Reading a nanobody's fit to an ArsR-family regulator, one edit at a time

The target is a DNA-binding transcriptional regulator of the ArsR family, from Microlunatus soli.

Target sequence: MTPAVADESASLARLARALSDPVRLRMLVALSESPAYPSDLADALKVSPSNMLDHLRHLRECGLVESVPGGVGSFVRLADLHLVTAVEELRNSAAFAVTTRNARSGDRPAGIADESVILAGSCG

Starting nanobody, numbered sequentially along the chain: QVQLVQSGGGLVQAGGSLRLSCAASVRLSGFAHVGWYRQAPGKQRELVADIIGRGSTGYADSGKGRFTISRDNAKNTVYLQMNRLKPEDTAVYYCHARRQYDDGEEAWGQGTQVTVSS

This is the structural model for those sequences.
């Protein structure tokens, strides 16, 4: 096994763990659509300011978000444009998979699909 | 090629209100940062208020609670509503827009004088 493959697997695992948290997943989705000041992101996701700052620190340490100097403070955005595209493609794949599964299974409750926790590749 | 054309401003008594407008030649919804700056004589240009992305707003302490920034995407226009104006709000006001990534394409409006008399 080459060192590059082992490093990539560890990096992907860290990313998957970051994405497995429901709040952080919703943050990445929201930021894929628009940058924001942390306080407005906290309000939109209904999390406390301190909790939001903790989540932002985690995502920043993973290289998924960055802070950008704004005129009245720093706002946050996804670290690069490729990540924006990747989040959008994951959303599209999850929506397709849920739709296909519901069509085959018959009558699963609609609420299951929106929990998109399945995108993170973990049960929890 | 982005052009920002400002209107509004003028002379007003202390305690009064003004609304500044800034119309863009292209869709403002494509800009990650849209805002209003001001520059008083002998001072550095400073941000007064901005809109980030789809609508996250920020306000400098000097105007917080008195100024409101808003955007009308249908009219490609950004506004600054200024209430309870004070003489220290006297300055030239500029609107500004900048894109999210890349080389940071940006545009500035021509400036609008606001004068608040006591």
């Amino acid at each position: 096994m080459t060192p590059a493959v082992a490093d990539e697997s560890a990096s992907l695992a860290r990313l998957a763990r970051a994405l497995s948290d429901p709040v952080r997943l919703r943050m990445l989705v929201a930021l894929s659509e628009s940058p924001a000041y942390p306080s407005d992101l906290a309000d939109a996701l209904k999390v406390s300011p301190s909790n939001m700052l903790d989540h932002l620190r985690h995502l920043r340490e993973c290289g998924l978000v960055e802070s950008v100097p704004g005129g009245v403070g720093s706002f946050v955005r996804l670290a690069d444009l490729h990540l924006v595209t990747a989040v959008e493609e994951l959303r599209n794949s999850a929506a397709f998979a849920v739709t296909t599964r519901n069509a085959r299974s018959g009558d699963r409750p609609a609420g299951i699909a929106d929990e998109s926790v399945i995108l993170a590749g973990s049960c929890g | 090629q982005v052009q920002l054309v400002q209107s509004g401003g003028g002379l007003v008594q202390a305690g009064g209100s003004l609304r500044l407008s800034c119309a863009a030649s292209v869709r403002l919804s494509g800009f990650a940062h849209v805002g209003w700056y001001r520059q008083a004589p002998g001072k550095q240009r400073e941000l007064v208020a901005d809109i980030i992305g789809r609508g996250s707003t920020g306000y400098a302490d000097s105007g917080k609670g008195r100024f409101t920034i808003s955007r009308d995407n249908a009219k490609n226009t950004v506004y600054l509503q200024m209430n309870r104006l004070k003489p220290e709000d006297t300055a030239v006001y500029y609107c500004h827009a900048r894109r999210q990534y890349d080389d940071g394409e940006e545009a500035w409006g021509q400036g609008t004088q606001v004068t608040v008399s006591s």

Everything here, structures and outcomes alike, is computed; no binding has been measured.

Problem: The starting nanobody is the first baseline, meaning the best design so far. Two edits go in together: Ile52→Val in CDR2 and Gln100→Met in CDR3. Ile52 lies against the target's Pro35, Tyr37 and Phe75. Gln100 rests on Pro35, and its backbone hydrogen-bonds to Arg77. What happens?

Solution: Predicted affinity rises, and both edits join the baseline. Val52 keeps all three of Ile52's contacts, while Met100 trades the backbone hydrogen bond for contact with Phe75 and Arg77. Tyr101 also reaches Val84. A greasier residue 100 beside Phe75 may help, but the two edits are not separated.

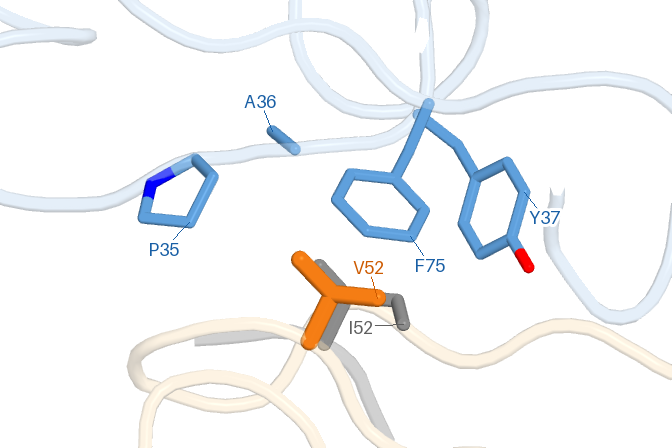
Ile52→Val, with the old side chain in gray, the new one in orange and the target's Pro35, Ala36, Tyr37 and Phe75 in blue. Dashes in these pictures mark polar contacts in a single prediction; the description keeps to bonds found in a majority of the models.

Problem: The next design combines Tyr59→Met in CDR2 with Tyr101→Phe and Asp102→Ile in CDR3. Tyr59 only grazes the target's Val72, and Asp102 has no lasting contact. Tyr101 covers Arg77, Leu78, Asp80, Leu81 and Val84, and its side chain hydrogen-bonds to the backbone of Leu78. Can all three change?

Solution: Predicted affinity falls a long way, so the baseline stays. The model finds no trustworthy placement for this design, leaving no new contacts to compare. Phenylalanine lacks tyrosine's hydroxyl, so the lost hydrogen bond may contribute, though the other edits could matter too.

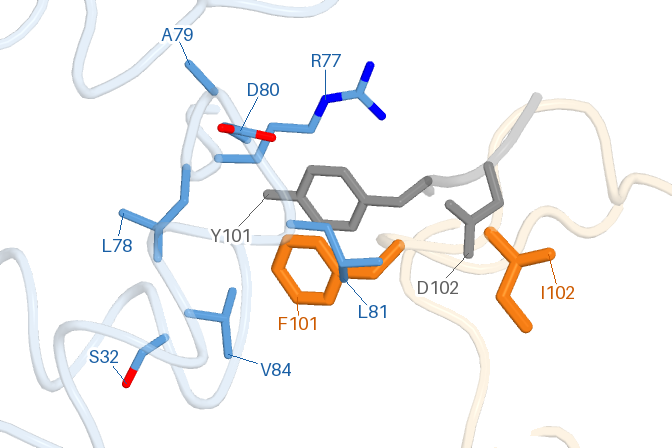
Tyr101→Phe and Asp102→Ile, near the target's Arg77, Leu78, Asp80, Leu81 and Val84.

Problem: His33→Ile in CDR1 is paired with Tyr101→Asn in CDR3. His33 sits against the target's Phe75; Tyr101 has the broad contacts just described. Does the pair suit the site?

Solution: It does not, by these predictions: affinity falls sharply and the baseline is unchanged. Again the pose is too uncertain to read. Asparagine is polar but much smaller than tyrosine and not aromatic, so it probably cannot cover the same surface. The share owed to Ile33 is unknown.

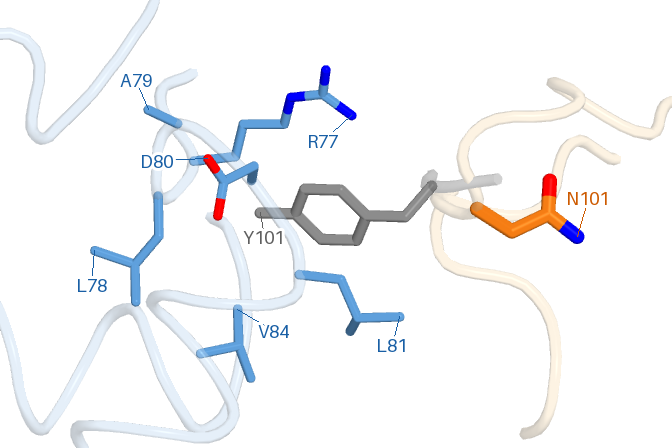
Tyr101→Asn, the variant laid onto the earlier design's pose, with the target's Arg77, Leu78, Asp80, Leu81 and Val84.

Problem: This design carries His33→Asn in CDR1 and Ser56→Asp in CDR2. His33 touches Phe75. Ser56 lies against the target's Ala36 and Asp40, and its side chain hydrogen-bonds to Asp40 and to the backbone of Tyr37. How does the design fare?

Solution: Predicted affinity falls, though less steeply than in the previous two designs, and neither edit is kept. No reliable new contacts emerge. One plausible cause is charge: Asp56 would put a second negative group near the target's Asp40. Asn33 may also play a part.

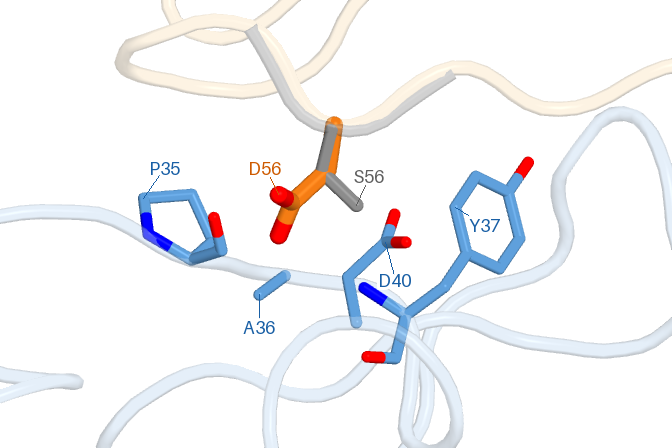
Ser56→Asp, the variant laid onto the earlier design's pose, with the target's Pro35, Ala36, Tyr37 and Asp40.

Problem: A single edit, Arg54→Glu, reverses a charge in CDR2. In the baseline, Arg54 lies against the target's Ser34 and hydrogen-bonds to it through its backbone. What does the reversal do?

Solution: Predicted affinity rises, and Glu54 enters the baseline. Its listed contacts are the same as Arg54's: contact with Ser34 and the backbone hydrogen bond. The contacts therefore don't explain the gain. They do show that the hydrogen bond here doesn't depend on the arginine side chain.

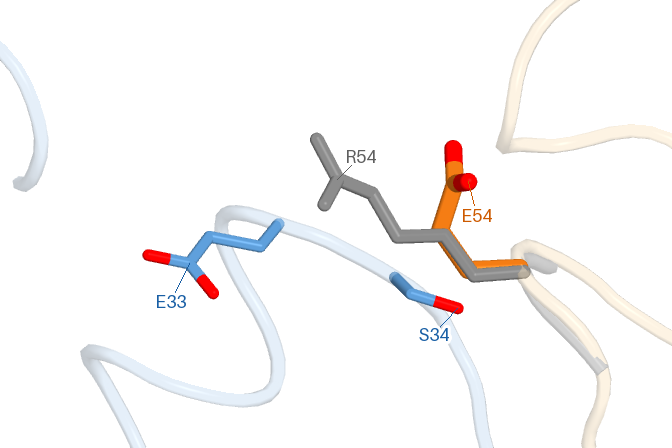
Arg54→Glu, beside the target's Glu33 and Ser34.

Problem: Gly30→Ser adds a small polar side chain in CDR1. Gly30 makes only slight contact with the target's Ser34 and Pro35. Is there room for more?

Solution: Predicted affinity falls far below the baseline, which stays as it is. Ser30 has no lasting contact, and its neighbor Phe31 loses Glu33, Pro35 and Val84. The likely cost is indirect: a side chain at position 30 may disturb how Phe31 is held.

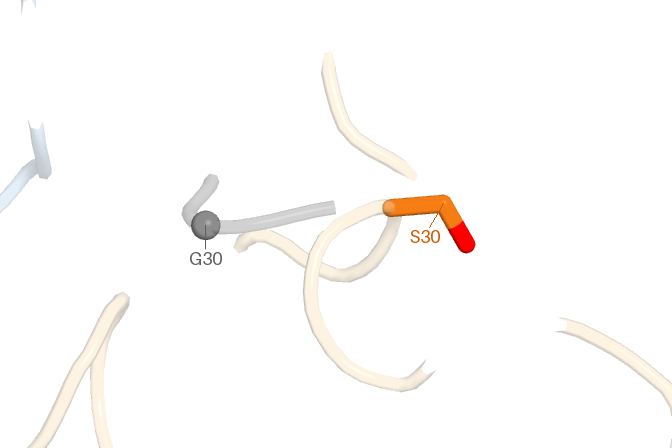
Gly30→Ser, with the old binder laid onto the new pose; no target residue is close enough to be drawn.

Problem: Two CDR2 edits come together, Asp50→Leu and Ser56→Phe. Asp50 touches Tyr37 and Val72, and its side chain hydrogen-bonds to Tyr37 and to the backbone of Val72. Ser56 makes the contacts with Ala36, Tyr37 and Asp40 described earlier. Can greasy side chains replace them?

Solution: The design loses a great deal of predicted affinity and is set aside. Its pose is not dependable. Neither new side chain can form hydrogen bonds, so the polar links to this part of the target are probably lost, but the design cannot say which loss weighs more.

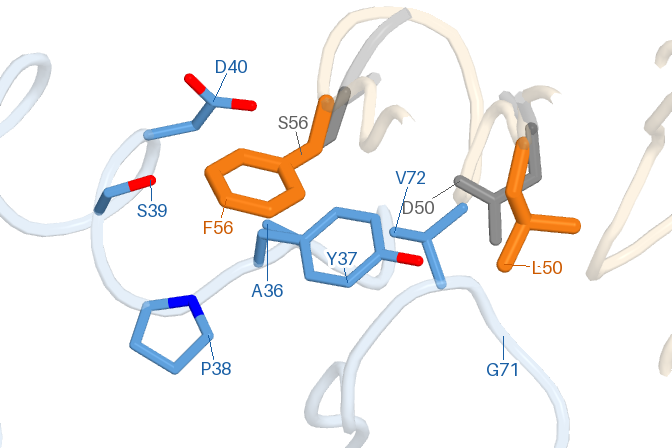
Ser56→Phe and Asp50→Leu, the variant laid onto the earlier design's pose, with the target's Ala36, Tyr37, Asp40, Gly71 and Val72.

Problem: Phe31→Ser shrinks a CDR1 aromatic that touches the target's Glu33, Pro35 and Val84. How much does the ring matter?

Solution: Enough that predicted affinity falls, and Phe31 remains. Ser31 keeps only Pro35, and Asp50 loses its hydrogen bond to the backbone of Val72. Serine is small and polar, so it likely leaves greasy surface uncovered.

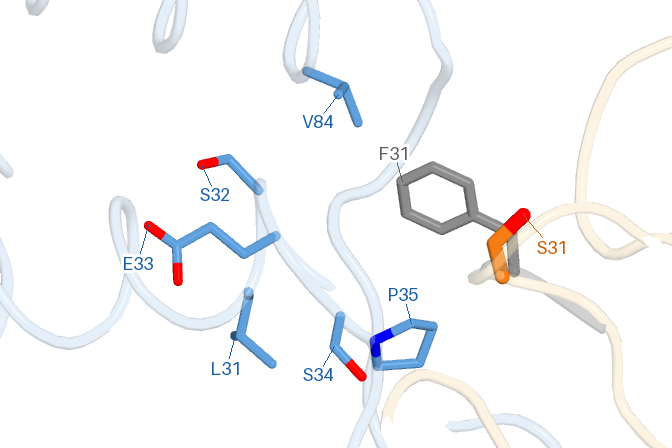
Phe31→Ser, near the target's Glu33, Ser34, Pro35 and Val84.

Problem: Gly53→His places a ring in CDR2, where Gly53 just reaches the target's Ser34 and Pro35. Is the extra contact useful?

Solution: His53 does not pay its way: predicted affinity falls steeply, and the baseline holds. The ring rests on Ser34, and Met100 gains a backbone hydrogen bond to Arg77. But Glu54 loses its backbone hydrogen bond to Ser34, Phe31 loses Glu33, and Asp50 switches from the backbone of Val72 to that of Gly71. The added bulk probably displaces its neighbors.

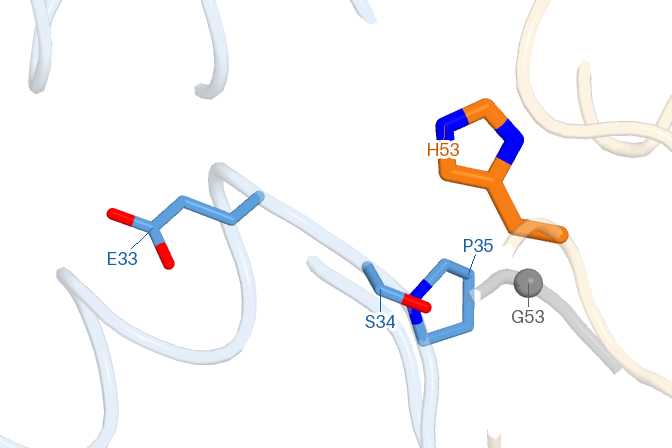
Gly53→His, with the target's Glu33, Ser34 and Pro35.

Problem: Three edits arrive together: His33→Ile in CDR1, and Arg98→Lys and Met100→Gln in CDR3. His33 and Met100 both touch Phe75, while the side chain of Arg98 hydrogen-bonds to the backbone of Pro69. What follows?

Solution: There is a large drop in predicted affinity, and nothing is carried forward. Ile33 only skims Phe75, Lys98 has no lasting contact, and Phe31 loses all three of its partners. Gln100 touches Phe75 and Arg77 and regains the backbone hydrogen bond to Arg77, which does not rescue the design. Lysine keeps arginine's charge but not its contact, so charge alone seems insufficient at 98.

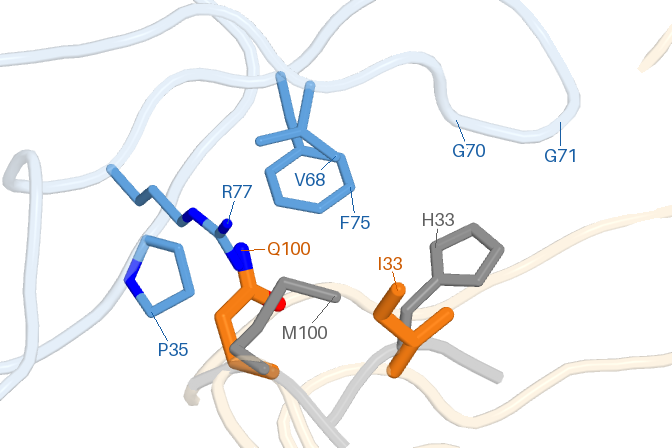
Met100→Gln and His33→Ile, near the target's Pro35, Val68, Gly70, Gly71, Phe75 and Arg77.

Problem: Tyr59→Phe in CDR2 is joined by Tyr101→Arg in CDR3. Tyr59 barely meets Val72; Tyr101 lies against Arg77, Asp80, Leu81 and Val84 and holds the backbone of Leu78. Does a positive charge fit there?

Solution: Predicted affinity falls heavily, and the baseline is kept. The placement is too uncertain to give contacts. Arg101 would bring a positive charge near the target's Arg77, a possible source of repulsion, though Asp80 is also close and Phe59 may contribute.

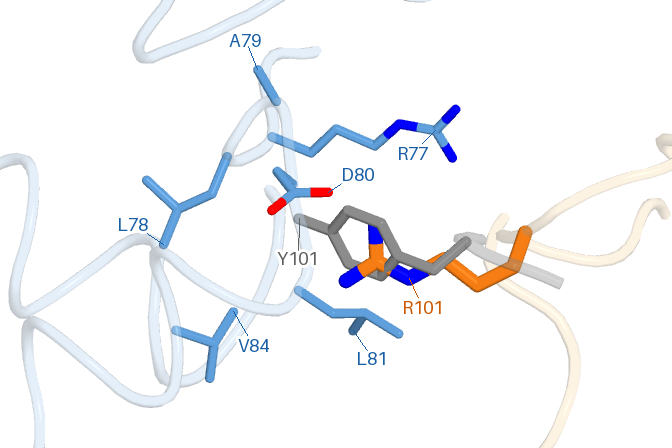
Tyr101→Arg, with the target's Arg77, Leu78, Asp80, Leu81 and Val84.

Problem: Val52→Met is tried alone in CDR2. Val52 touches the target's Pro35, Tyr37 and Phe75. Would a longer greasy side chain do better?

Solution: No, the predicted affinity is far lower, and Val52 stays. The model gives no dependable pose. Methionine is still greasy, so its greater length and flexibility are the likelier difficulty.

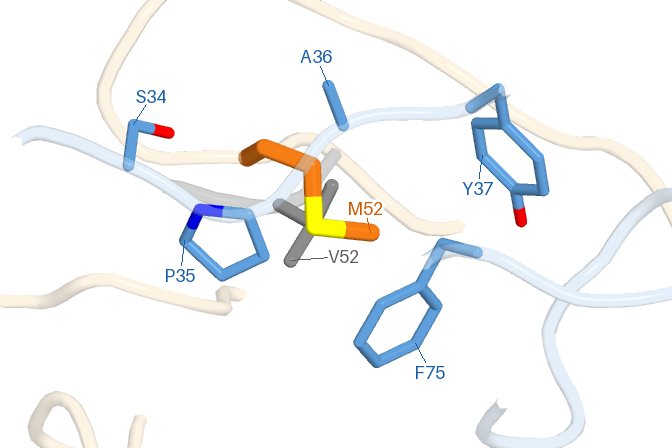
Val52→Met, beside the target's Pro35, Ala36, Tyr37 and Phe75.

Problem: Asp50→Ser, also alone, removes the CDR2 acid that hydrogen-bonds to Tyr37 and to the backbone of Val72. Is a small polar residue enough?

Solution: Apparently not: predicted affinity falls by a large margin, and Asp50 remains. No new contacts can be trusted. Serine can still hydrogen-bond, but it is shorter and uncharged, so it may not span the same partners.

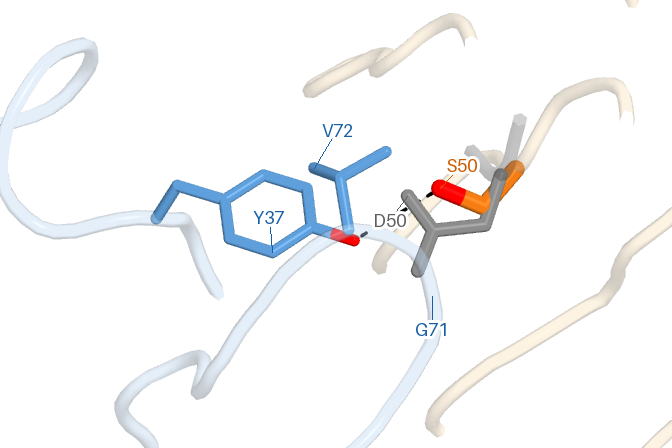
Asp50→Ser, near the target's Tyr37, Gly71 and Val72.

Problem: Gly30→Leu and His33→Asn change CDR1 together. Gly30 brushes Ser34 and Pro35; His33 touches Phe75. Can this loop take both?

Solution: Predicted affinity falls far, and neither edit is adopted. Leu30 finds no lasting contact, and Phe31 again loses Glu33, Pro35 and Val84. Asn33 still touches Phe75, Ala32 joins it there, Arg98 reaches Val68, and Asp50 bonds to the backbone of Gly71. These gains don't make up the difference, perhaps because Leu30's bulk disturbs Phe31.

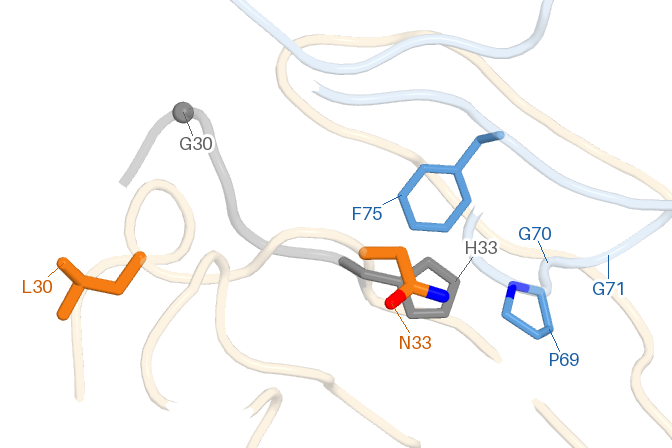
His33→Asn and Gly30→Leu, with the target's Pro69, Gly70, Gly71 and Phe75.

Problem: The next design has Ser56→Trp and Tyr59→Val in CDR2 and Tyr101→Met in CDR3. Ser56 bonds to Asp40 and the backbone of Tyr37, Tyr59 hardly meets Val72, and Tyr101 keeps its wide contacts. What is the result?

Solution: Predicted affinity falls greatly, leaving the baseline alone. With no reliable pose, the causes stay mixed. Trp56 is far larger than serine, and Met101 lacks tyrosine's ring and hydroxyl; either could hurt.

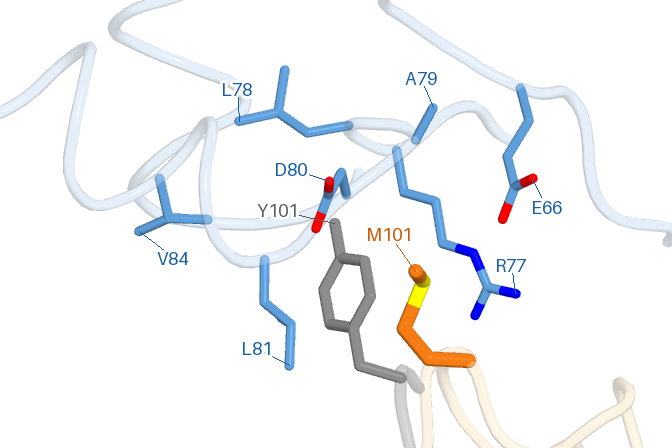
Tyr101→Met, near the target's Arg77, Leu78, Asp80, Leu81 and Val84.

Problem: Gly30→Arg puts a long, charged side chain at the CDR1 glycine that lightly touches Ser34 and Pro35. Can it find a partner?

Solution: It finds none that lasts, and predicted affinity falls far short of the baseline. Phe31 loses Val84, Ser56 loses contact with Asp40, and Asp50 moves from the backbone of Val72 to that of Gly71. As with the other side chains tried at 30, disturbance nearby seems the likeliest cost.

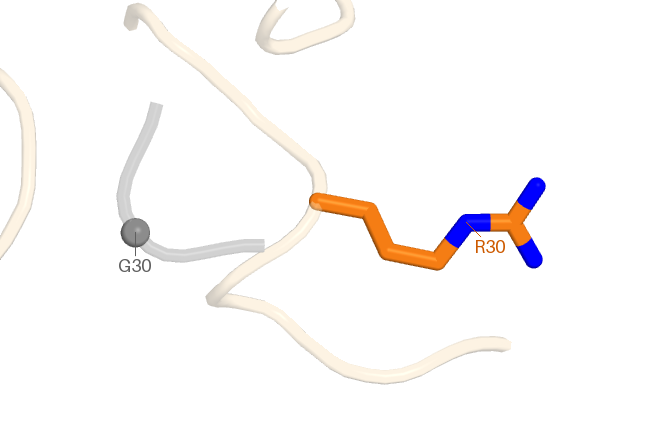
Gly30→Arg, with the old binder laid onto the new pose; no target residue is close enough to be drawn.

Problem: Ala32→Glu in CDR1, Gly55→Ser in CDR2 and Arg99→Leu in CDR3 are combined. None of the three original residues has a lasting contact with the target. Can edits here matter?

Solution: Predicted affinity rises, and all three enter the baseline. Glu32 touches Phe75 and forms a salt bridge with the target's Arg77, a natural match of opposite charges. Ser55 and Leu99 still make no lasting contact, and Asp50 now bonds to the backbone of Gly71 instead of Val72. The salt bridge is a reasonable explanation, but the edits are not tested apart.

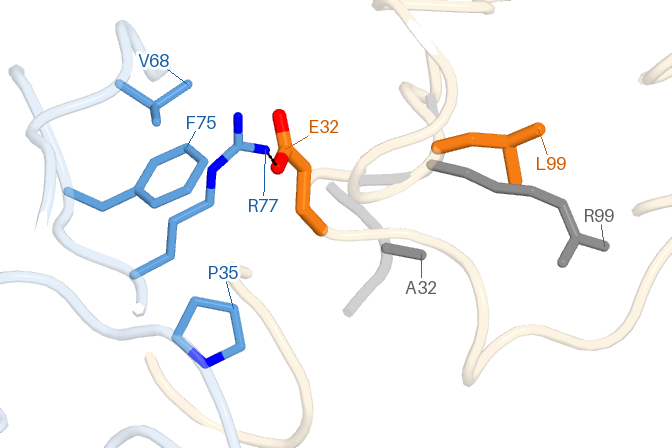
Ala32→Glu and Arg99→Leu, with the target's Pro35, Val68, Phe75 and Arg77.

Problem: Thr57→Pro in CDR2 accompanies Tyr101→Phe in CDR3. The backbone of Thr57 hydrogen-bonds to Asp40, and Tyr101 has its usual contacts, including the bond to the backbone of Leu78. Does the design hold up?

Solution: Predicted affinity falls, and the baseline stands. Phe101 still covers Arg77, Leu78, Asp80, Leu81 and Val84, but the hydrogen bond is gone. Pro57 only grazes Tyr37 and Asp40, without its backbone bond. Each edit removes a hydrogen bond, which may explain the loss, but their shares are unknown.

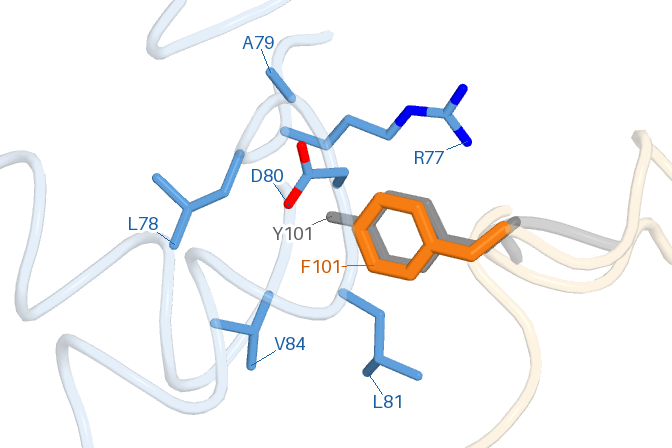
Tyr101→Phe, near the target's Arg77, Leu78, Asp80, Leu81 and Val84.

The best design overall is the one with Ala32→Glu, Ile52→Val, Arg54→Glu, Gly55→Ser, Arg99→Leu and Gln100→Met. Its predicted affinity is far above the starting nanobody's, and its modeled interface is held with moderate confidence.

Final nanobody: QVQLVQSGGGLVQAGGSLRLSCAASVRLSGFEHVGWYRQAPGKQRELVADIVGESSTGYADSGKGRFTISRDNAKNTVYLQMNRLKPEDTAVYYCHARLMYDDGEEAWGQGTQVTVSS

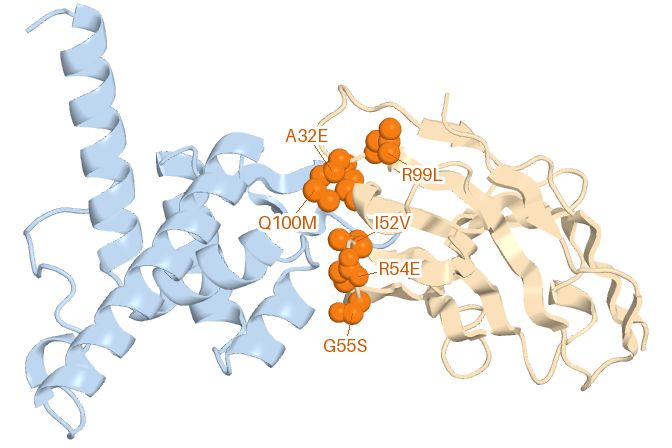
The whole final complex, with the target in pale blue, the binder in pale orange and the side chains that differ from the start as orange spheres.

What does this target want from a binder? The predictions favor a compact, greasy residue at 52, against Pro35, Tyr37 and Phe75; valine serves, and methionine does not. They favor an acid at 50, which bonds to Tyr37 and the nearby strand-to-strand loop, since serine alone costs a great deal. At 101 they favor tyrosine, whose ring covers Arg77 to Val84 while its side chain holds the backbone of Leu78. Every replacement there scores lower, though always alongside other edits.

Small residues suit 30 and 53, where every added side chain is costly. Serine at 56 looks well matched to Asp40 and Tyr37, but its replacements never appear alone, and the same caution covers His33, Thr57 and Arg98. Phe31 helps when tested on an earlier baseline, although its contacts are not among those listed for the final interface. Glutamate is favored at 54 for reasons the contacts don't show, and at 32 it probably helps by pairing with Arg77. Above all, the predictions warn against bulk beside the tight CDR1 and CDR2 turns, and against giving up hydrogen bonds for grease.